Scientist: The target is RNA polymerase subunit sigma-24 from Actinomycetota.

Target sequence: MHAVTLDAPRSVESATPSFAAVAEELLDDVYGYLLYLTKNWAVAEDLTSETFEAAFKKWRRFDPRRGTPRAWLLAIARTTALDWFRADSRRQRREERADAAEPRRDTAGGFGEGLSPALEEGLRALTAGEREVVALRVVLDLDGEETARLLGITPTAVSTRLSRALTKLEERMRDHDVV

Starting minibinder: MSKLFRRAKRNGLMDLKFFYAVTGKNLDEVYDDGKKFIKKLMRRYFPDASDEELDELFEIVWREFRRRL

Co-folded model of the target and the binder:
């Protein structure tokens, strides 16, 4: 005998977190990621605000079955940063005057800045793709499948880049007699 | 909590995550060796801190690292 009874018209008992709770939890992670990508405090602050504004507008479309709020937010942050890089590249070429070059900001809060010297040197030796995988996998604790989806590469490519990056970092730590 | 302290804690946690990822040591060895590594970093943020204060800073970083494992 089968009893097939569905009384709930839809599930409203989901424990989906509010956007405010998600934003409060992930603010520092988003900011840190954007600071890593841009190496500029003021830009990272502006892009963080832009990221959460865009995320707020899209929050009703967030699907917890497709991924975590963390991975979803970082994807929006990455898109925001890439858009900024494209716009910044055009602006710098148009505003190239004799005294218009702006030095890199000296910030103690930069993602790679303020770490132990062995790690700072090792991170500078990585390729851009290796640094991004390391940031997502090690710093932000995104899993390999989420990282692969965000970057548009295979999970095997994520694993390979991570392995190469960790080997390079380990060599620098051995050279500095840290281990 | 001060802005400097929050920054130091964050960068200390990141330093420790990299140390763990690279070394692959067991947690007891990561604690012992990582403590020296992180305390050097904390001294850069707080040059005048006592060794005991640096130990306390490391323990704060260590607890956060363990919570995320």
């Amino acid at each position: 005998m089968h009893a097939v009874t569905l009384d709930a018209p839809r599930s409203v008992e989901s424990a989906t977190p509010s956007f405010a709770a998600v934003a409060e939890e992930l603010l520092d992670d988003v900011y840190g990621y954007l600071l890593y990508l841009t190496k500029n405090w003021a830009v990272a602050e502006d892009l963080t605000s832009e990221t959460f504004e865009a995320a707020f507008k899209k929050w009703r479309r967030f699907d917890p079955r497709r991924g975590t709020p963390r991975a979803w937010l970082l994807a929006i942050a990455r898109t925001t940063a890439l858009d900024w890089f494209r716009a910044d590249s055009r602006r710098q070429r148009r505003e190239e005057r004799a005294d218009a070059a702006e030095p890199r900001r000296d910030t103690a809060g930069g993602f790679g800045e303020g770490l132990s010297p062995a790690l700072e040197e090792g991170l500078r030796a990585l390729t851009a793709g290796e640094r991004e995988v390391v940031a997502l996998r090690v710093v932000l604790d995104l899993d390999g499948e989420e990282t692969a989806r965000l970057l548009g590469i295979t999970p095997t490519a994520v694993s390979t880049r991570l392995s190469r990056a960790l080997t390079k970092l380990e060599e620098r730590m051995r050279d500095h007699d840290v281990v | 909590m001060s802005k400097l302290f929050r920054r130091a804690k964050r960068n200390g946690l990141m330093d420790l995550k990299f140390f763990y990822a690279v070394t692959g040591k067991n947690l007891d060895e990561v604690y012992d060796d990582g403590k020296k590594f992180i305390k050097k970093l904390m001294r850069r943020y707080f040059p005048d801190a006592s060794d005991e204060e640096l130990d306390e800073l490391f323990e704060i970083v260590w607890r956060e690292f363990r919570r995320r494992l």

All structures and binding outcomes here are predictions, with no experimental measurements behind them.

What happens with R6H, R10L, F19L and Y45L together?

Colleague: Predicted binding is reduced. In the starting binder, Phe19 on helix 1 rests against target Met173, Tyr45 on helix 2 hydrogen-bonds to the target's Gly114 backbone, and both arginines graze target Asp28. The variant cannot be placed reliably, so no single replacement can be blamed. The starting design remains our reference.

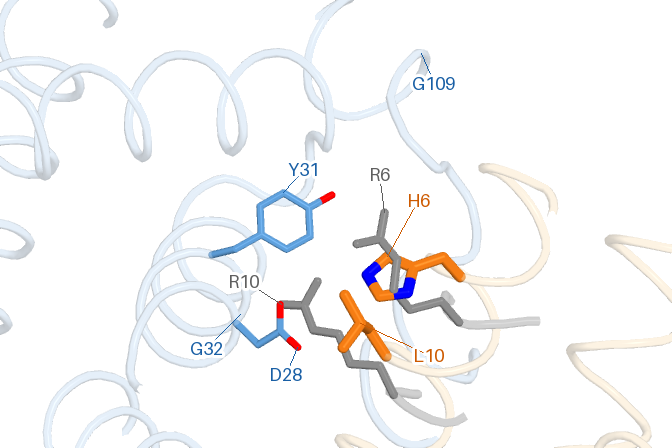
R10L and R6H near target Asp28, Tyr31 and Gly32, with old side chains gray, new ones orange and target residues blue. These views use one predicted model apiece and draw its polar contacts as dashes; the text counts only contacts that most of the models share.

Scientist: And R67K, in helix 3?

Colleague: That improves predicted binding, and this design becomes the reference. Neither arginine nor lysine here makes a lasting contact with the target. The binder's neighboring Arg68 gains a salt bridge to target Asp141, so the benefit may be indirect.

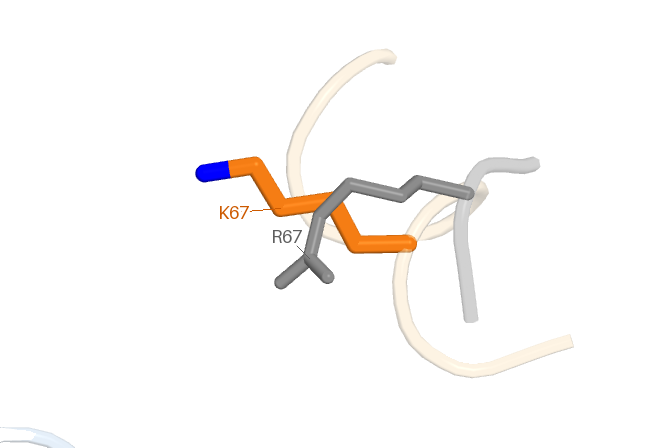
R67K, with no target residue near enough to show.

Scientist: What about R10E, M14E, D15N and V22I, all in helix 1?

Colleague: Predicted binding is greatly reduced. In the reference, Met14 nestles among target Phe111, Leu115 and Val139, Asp15 hydrogen-bonds to target Ser116, Val22 meets target Glu170 and Met173, and Arg10 brushes target Tyr31. No dependable arrangement emerges for the variant. A charge in Met14's greasy surroundings is a plausible cost, but the four effects cannot be separated.

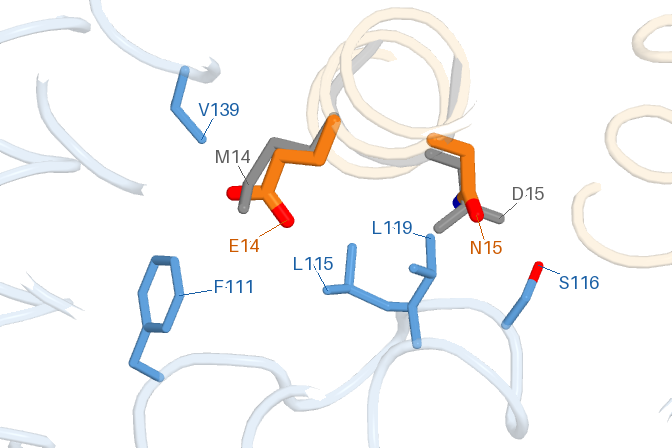
D15N and M14E overlaid on the earlier design's pose, with target Phe111, Leu115, Ser116, Leu119 and Val139.

Scientist: How does F37Y fare in helix 2?

Colleague: It sharply reduces predicted binding. Binder Phe37 lies against target Ser116, Leu119, Met173 and Val178. Tyrosine adds a hydrogen bond to Ser116 but loses Leu119. Elsewhere, binder Arg10 and Asp15 gain contacts, while binder Lys17 comes near the similarly charged target Arg70. The lost packing and that repulsion may outweigh the gains in this design.

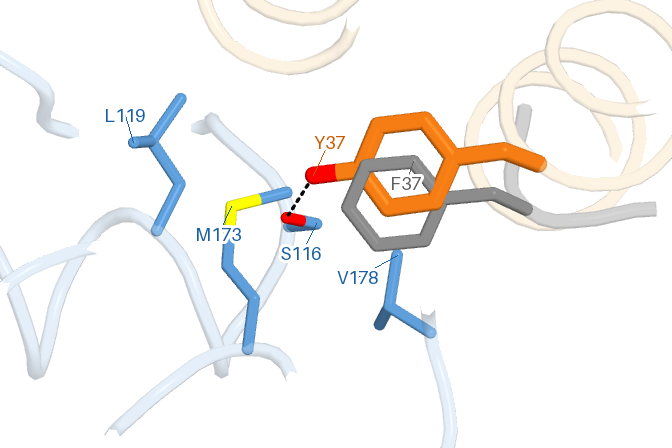
F37Y beside target Ser116, Leu119, Met173 and Val178.

Scientist: What does F18V do in helix 1?

Colleague: Predicted binding is reduced. The binder's Phe18 ring reaches target Leu119, Leu123, Val134, Val138, Val139 and Leu169, whereas valine meets only target Tyr36 and Leu119. Binder Phe19, Phe37 and Arg44 also lose contacts. Thinner hydrophobic coverage probably costs more here than a new salt bridge from binder Arg10 to target Asp28 repays.

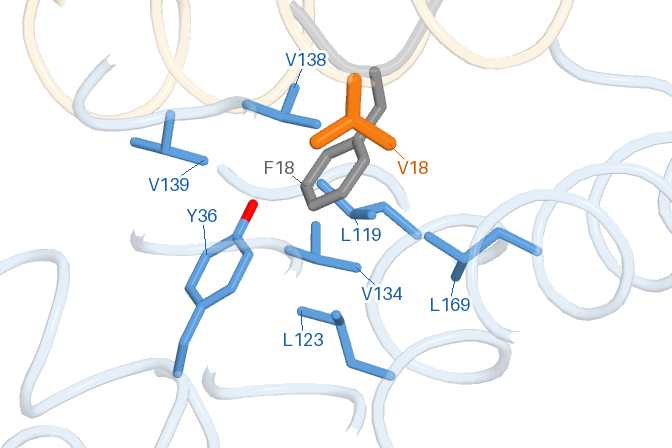
F18V with target Tyr36, Leu119, Leu123, Val134, Val138, Val139 and Leu169.

Scientist: And L69V, at the binder's C-terminus?

Colleague: There is a large reduction in predicted binding. Neither side chain steadily touches the target. Binder Asn11 loses a hydrogen bond to the target's Gly114 backbone, and binder Arg68 loses a salt bridge to target Asp29, but the contacts do not explain how so small a replacement does this.

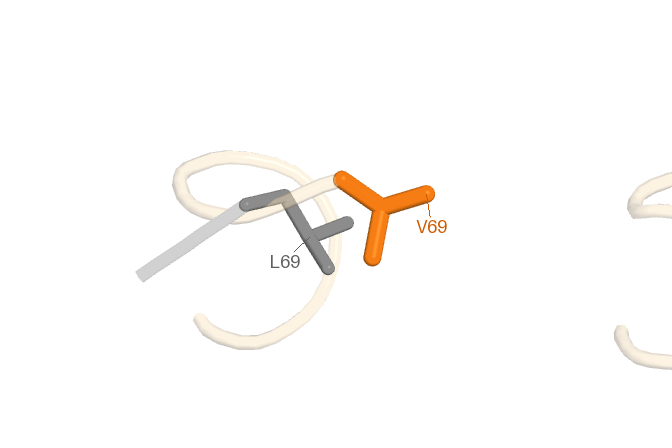
L69V, with no target residue within drawing range.

Scientist: Suppose M14W, V22Y, F37H and R44Y come together?

Colleague: Predicted binding is strongly reduced. Binder Met14, Val22 and Phe37 supply much of the reference's nonpolar contact, and its Arg44 leans on target Pro117. Bulkier rings at 14 and 22 might crowd the interface, but the variant's placement is too uncertain to tell.

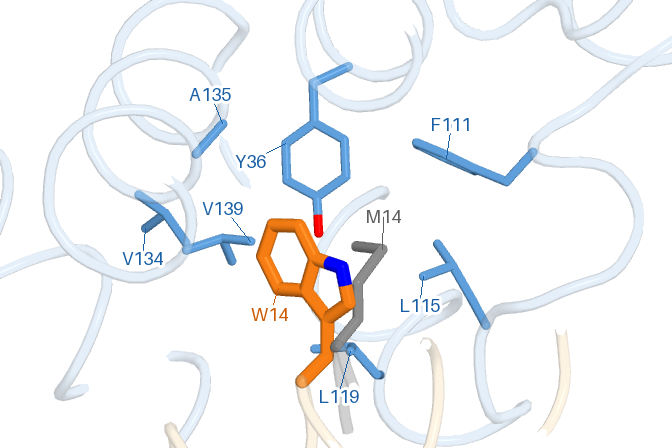
M14W among target Tyr36, Phe111, Leu115, Leu119 and Val139.

Scientist: What about D15E, F18V, L41F and R66M?

Colleague: Predicted binding is improved, and all four join R67K in the new reference. Binder Glu15 keeps aspartate's hydrogen bonds to the backbone and side chain of target Ser116. On helix 2, Phe41 retains leucine's contact with target Leu115 and adds Ser116. Val18 keeps only target Leu119, while position 66 in helix 3 has no persistent contact before or after. Binder Met14 now reaches target Leu119 and Val22 reaches target Leu169, although Asn11 lets go of target Gly114 and Phe37 of target Ser116.

Since F18V alone is unfavorable, its companions apparently compensate for it, though none can be credited individually.

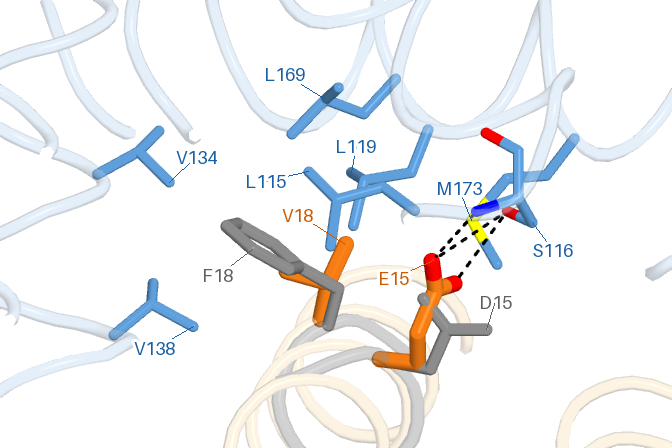
F18V and D15E with target Leu115, Ser116, Leu119, Val138 and Leu169.

Scientist: What follows from M14S?

Colleague: It reduces predicted binding. Binder Met14 spans target Phe111, Leu115, Leu119 and Val139, and serine retains only Val139. With nothing else replaced, this suggests that the patch needs a long nonpolar side chain to cover it.

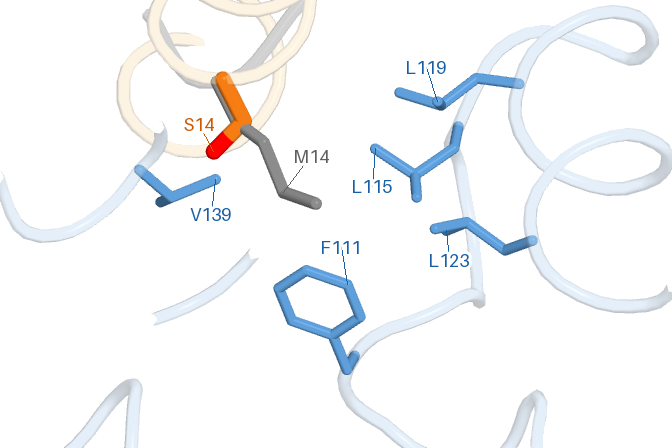
M14S facing target Phe111, Leu115, Leu119, Leu123 and Val139.

Scientist: How does L69V behave in the current reference?

Colleague: Predicted binding is essentially unchanged, so Leu69 stays. Again, neither residue holds a contact with the target. The earlier large penalty therefore seems to depend on the rest of the binder's sequence.

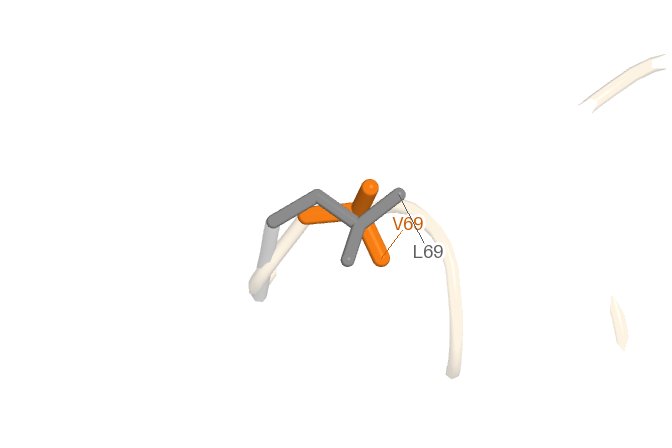
L69V, with no target residue close enough to appear.

Scientist: And F37Y in this background?

Colleague: It leaves predicted binding about the same. Binder Phe37 now touches only target Val178. Tyrosine keeps that, adds target Met173 and hydrogen-bonds to target Ser116, while binder Arg10 pairs with target Asp28. This time the ring has no contact with target Leu119 to lose, which may explain the tolerance. The added contacts bring no clear advantage, and Phe37 is retained.

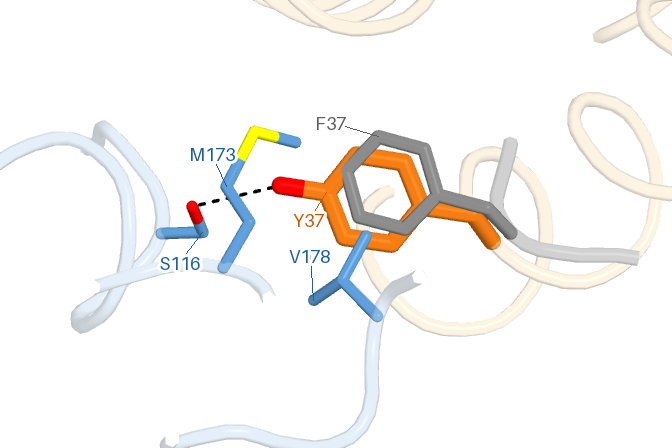
F37Y next to target Ser116, Met173 and Val178.

Scientist: What is the effect of K17E, in helix 1?

Colleague: Predicted binding is greatly reduced. Binder Lys17 lies along target Val138 and Val139, hydrogen-bonds to the Val139 backbone and forms a salt bridge with target Asp141. Glutamate merely skims the two valines. Binder Arg68 also loses its bridge to Asp141, and binder Met14 and Val22 lose some packing. A carboxylate cannot donate lysine's hydrogen bond and should repel aspartate, which likely accounts for the loss.

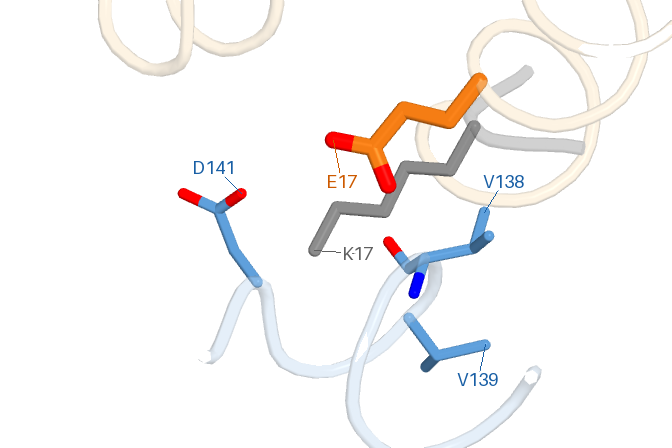
K17E beside target Val138, Val139 and Asp141.

Scientist: What about R44Q, in helix 2?

Colleague: Predicted binding is practically unchanged, and the reference stands. Binder Arg44 donates a hydrogen bond to the target's Leu115 backbone, while glutamine makes only glancing contact with target Gly114 and Leu115. That bond appears to contribute little.

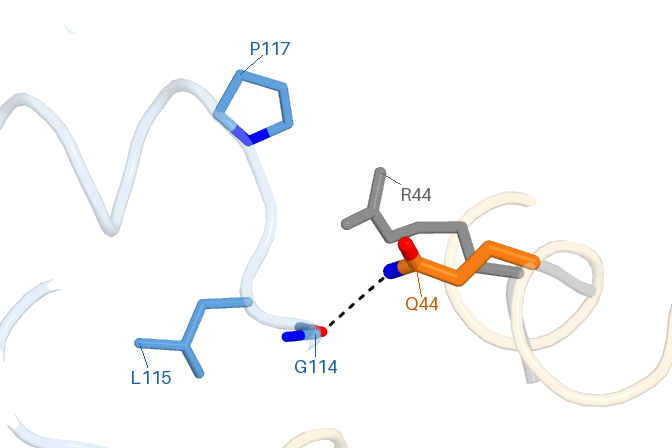
R44Q near target Gly114, Leu115 and Pro117.

Scientist: How does a design with M14V, F19M, A21Q and F37L do?

Colleague: Its predicted binding is reduced. Binder Val14 keeps target Leu115 and Val139 but misses Phe111 and Leu119. Met19 gives up phenylalanine's hold on target Met173, Val178 and Val179. Gln21 meets target Val138 and Leu166 as alanine does, and Leu37 trades target Val178 for Ser116. The binder also shifts, and its Thr23 and Phe41 lose contacts. Diminished hydrophobic packing is the likely cause, though it cannot be pinned on one replacement.

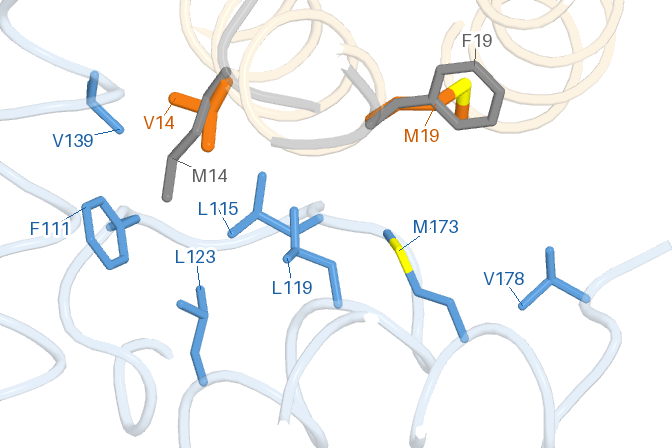
M14V and F19M with target Phe111, Leu115, Leu119, Val139, Met173 and Val178.

Scientist: And R6N, R7K, M14D and Y45F?

Colleague: Together they reduce predicted binding severely. Binder Asp14 hardly reaches target Leu115 and Val139, in the patch that methionine covers. Phe45 lacks tyrosine's hydroxyl and loses both the hydrogen bond and the packing with target Gly114. Faint contacts from positions 6 and 7 to target Asp28 and Glu113 disappear too. A short, charged residue at 14 fits the pattern suggested by M14S, but the other replacements may contribute.

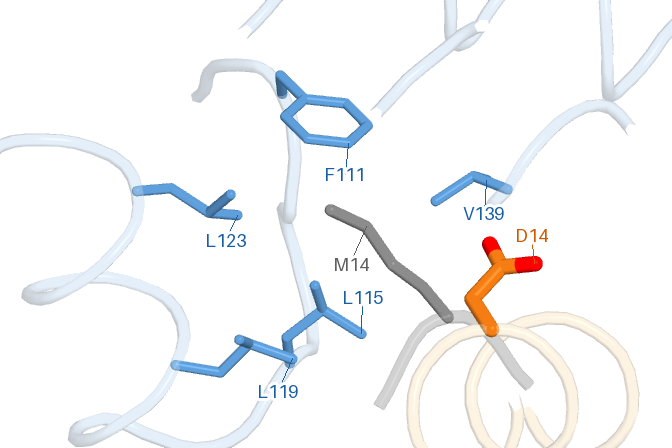
M14D facing target Phe111, Leu115, Leu119, Leu123 and Val139.

Scientist: What does R44H do?

Colleague: Predicted binding stays about level, so Arg44 is kept. Histidine loses the hydrogen bond to the target's Leu115 backbone and makes no stable contact, while binder Asn11 gains a bond to the target's Gly114 backbone. As with glutamine, the arginine's bond looks dispensable.

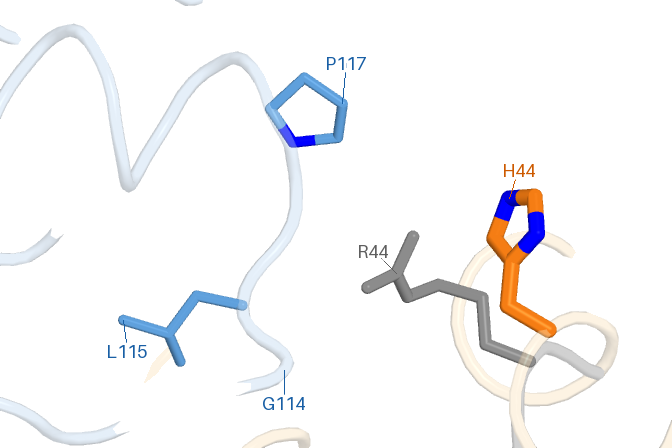
R44H near target Gly114, Leu115 and Pro117.

Scientist: Which design comes out best overall?

Colleague: The one carrying D15E, F18V, L41F, R66M and R67K. Its predicted binding is greatly improved over the start, and its interface is modelled with confidence.

Final sequence: MSKLFRRAKRNGLMELKVFYAVTGKNLDEVYDDGKKFIKKFMRRYFPDASDEELDELFEIVWREFMKRL

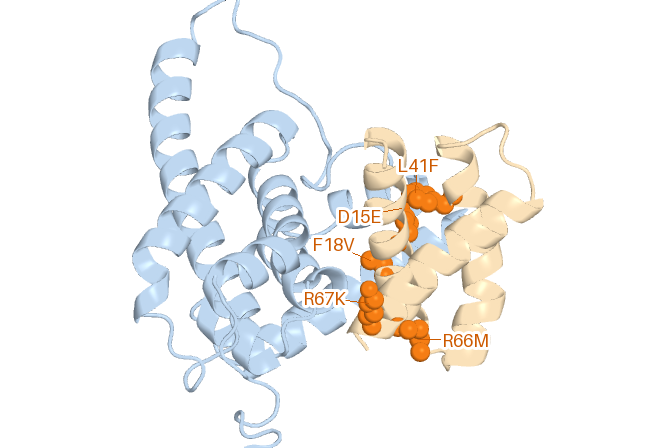
The whole final complex, with the target pale blue, the binder pale orange and side chains that differ from the start as orange spheres.

Scientist: So what does this target want from a binder?

Colleague: The predictions favor a hydrophobic face on helix 1 with polar anchors beside it. Single replacements give the clearest support for two binder positions: a long nonpolar side chain at 14, covering target Phe111, Leu115, Leu119 and Val139, and a positive hydrogen-bond donor at 17, serving the target's Val139 backbone and Asp141.

Other preferences rest on modelled contacts and combined replacements. An acidic residue at binder position 15 engages target Ser116. Binder Phe19 covers target Met173, Val178 and Val179, while the compact Ala21 and Val22 sit against target Leu166 and its neighbors. On helix 2, aromatic Phe41 and Tyr45 hold the target loop from Gly114 to Ser116, and on helix 3, Arg68 pairs with target Asp29 and Asp141.

Binder position 44 tolerates glutamine or histidine. Valine at 18, tyrosine at 37 and valine at 69 each depend on the surrounding sequence, so they need judging afresh in each design. The predictions argue against a short polar or acidic residue at 14, a negative charge at 17, and trimming several hydrophobic contacts at once.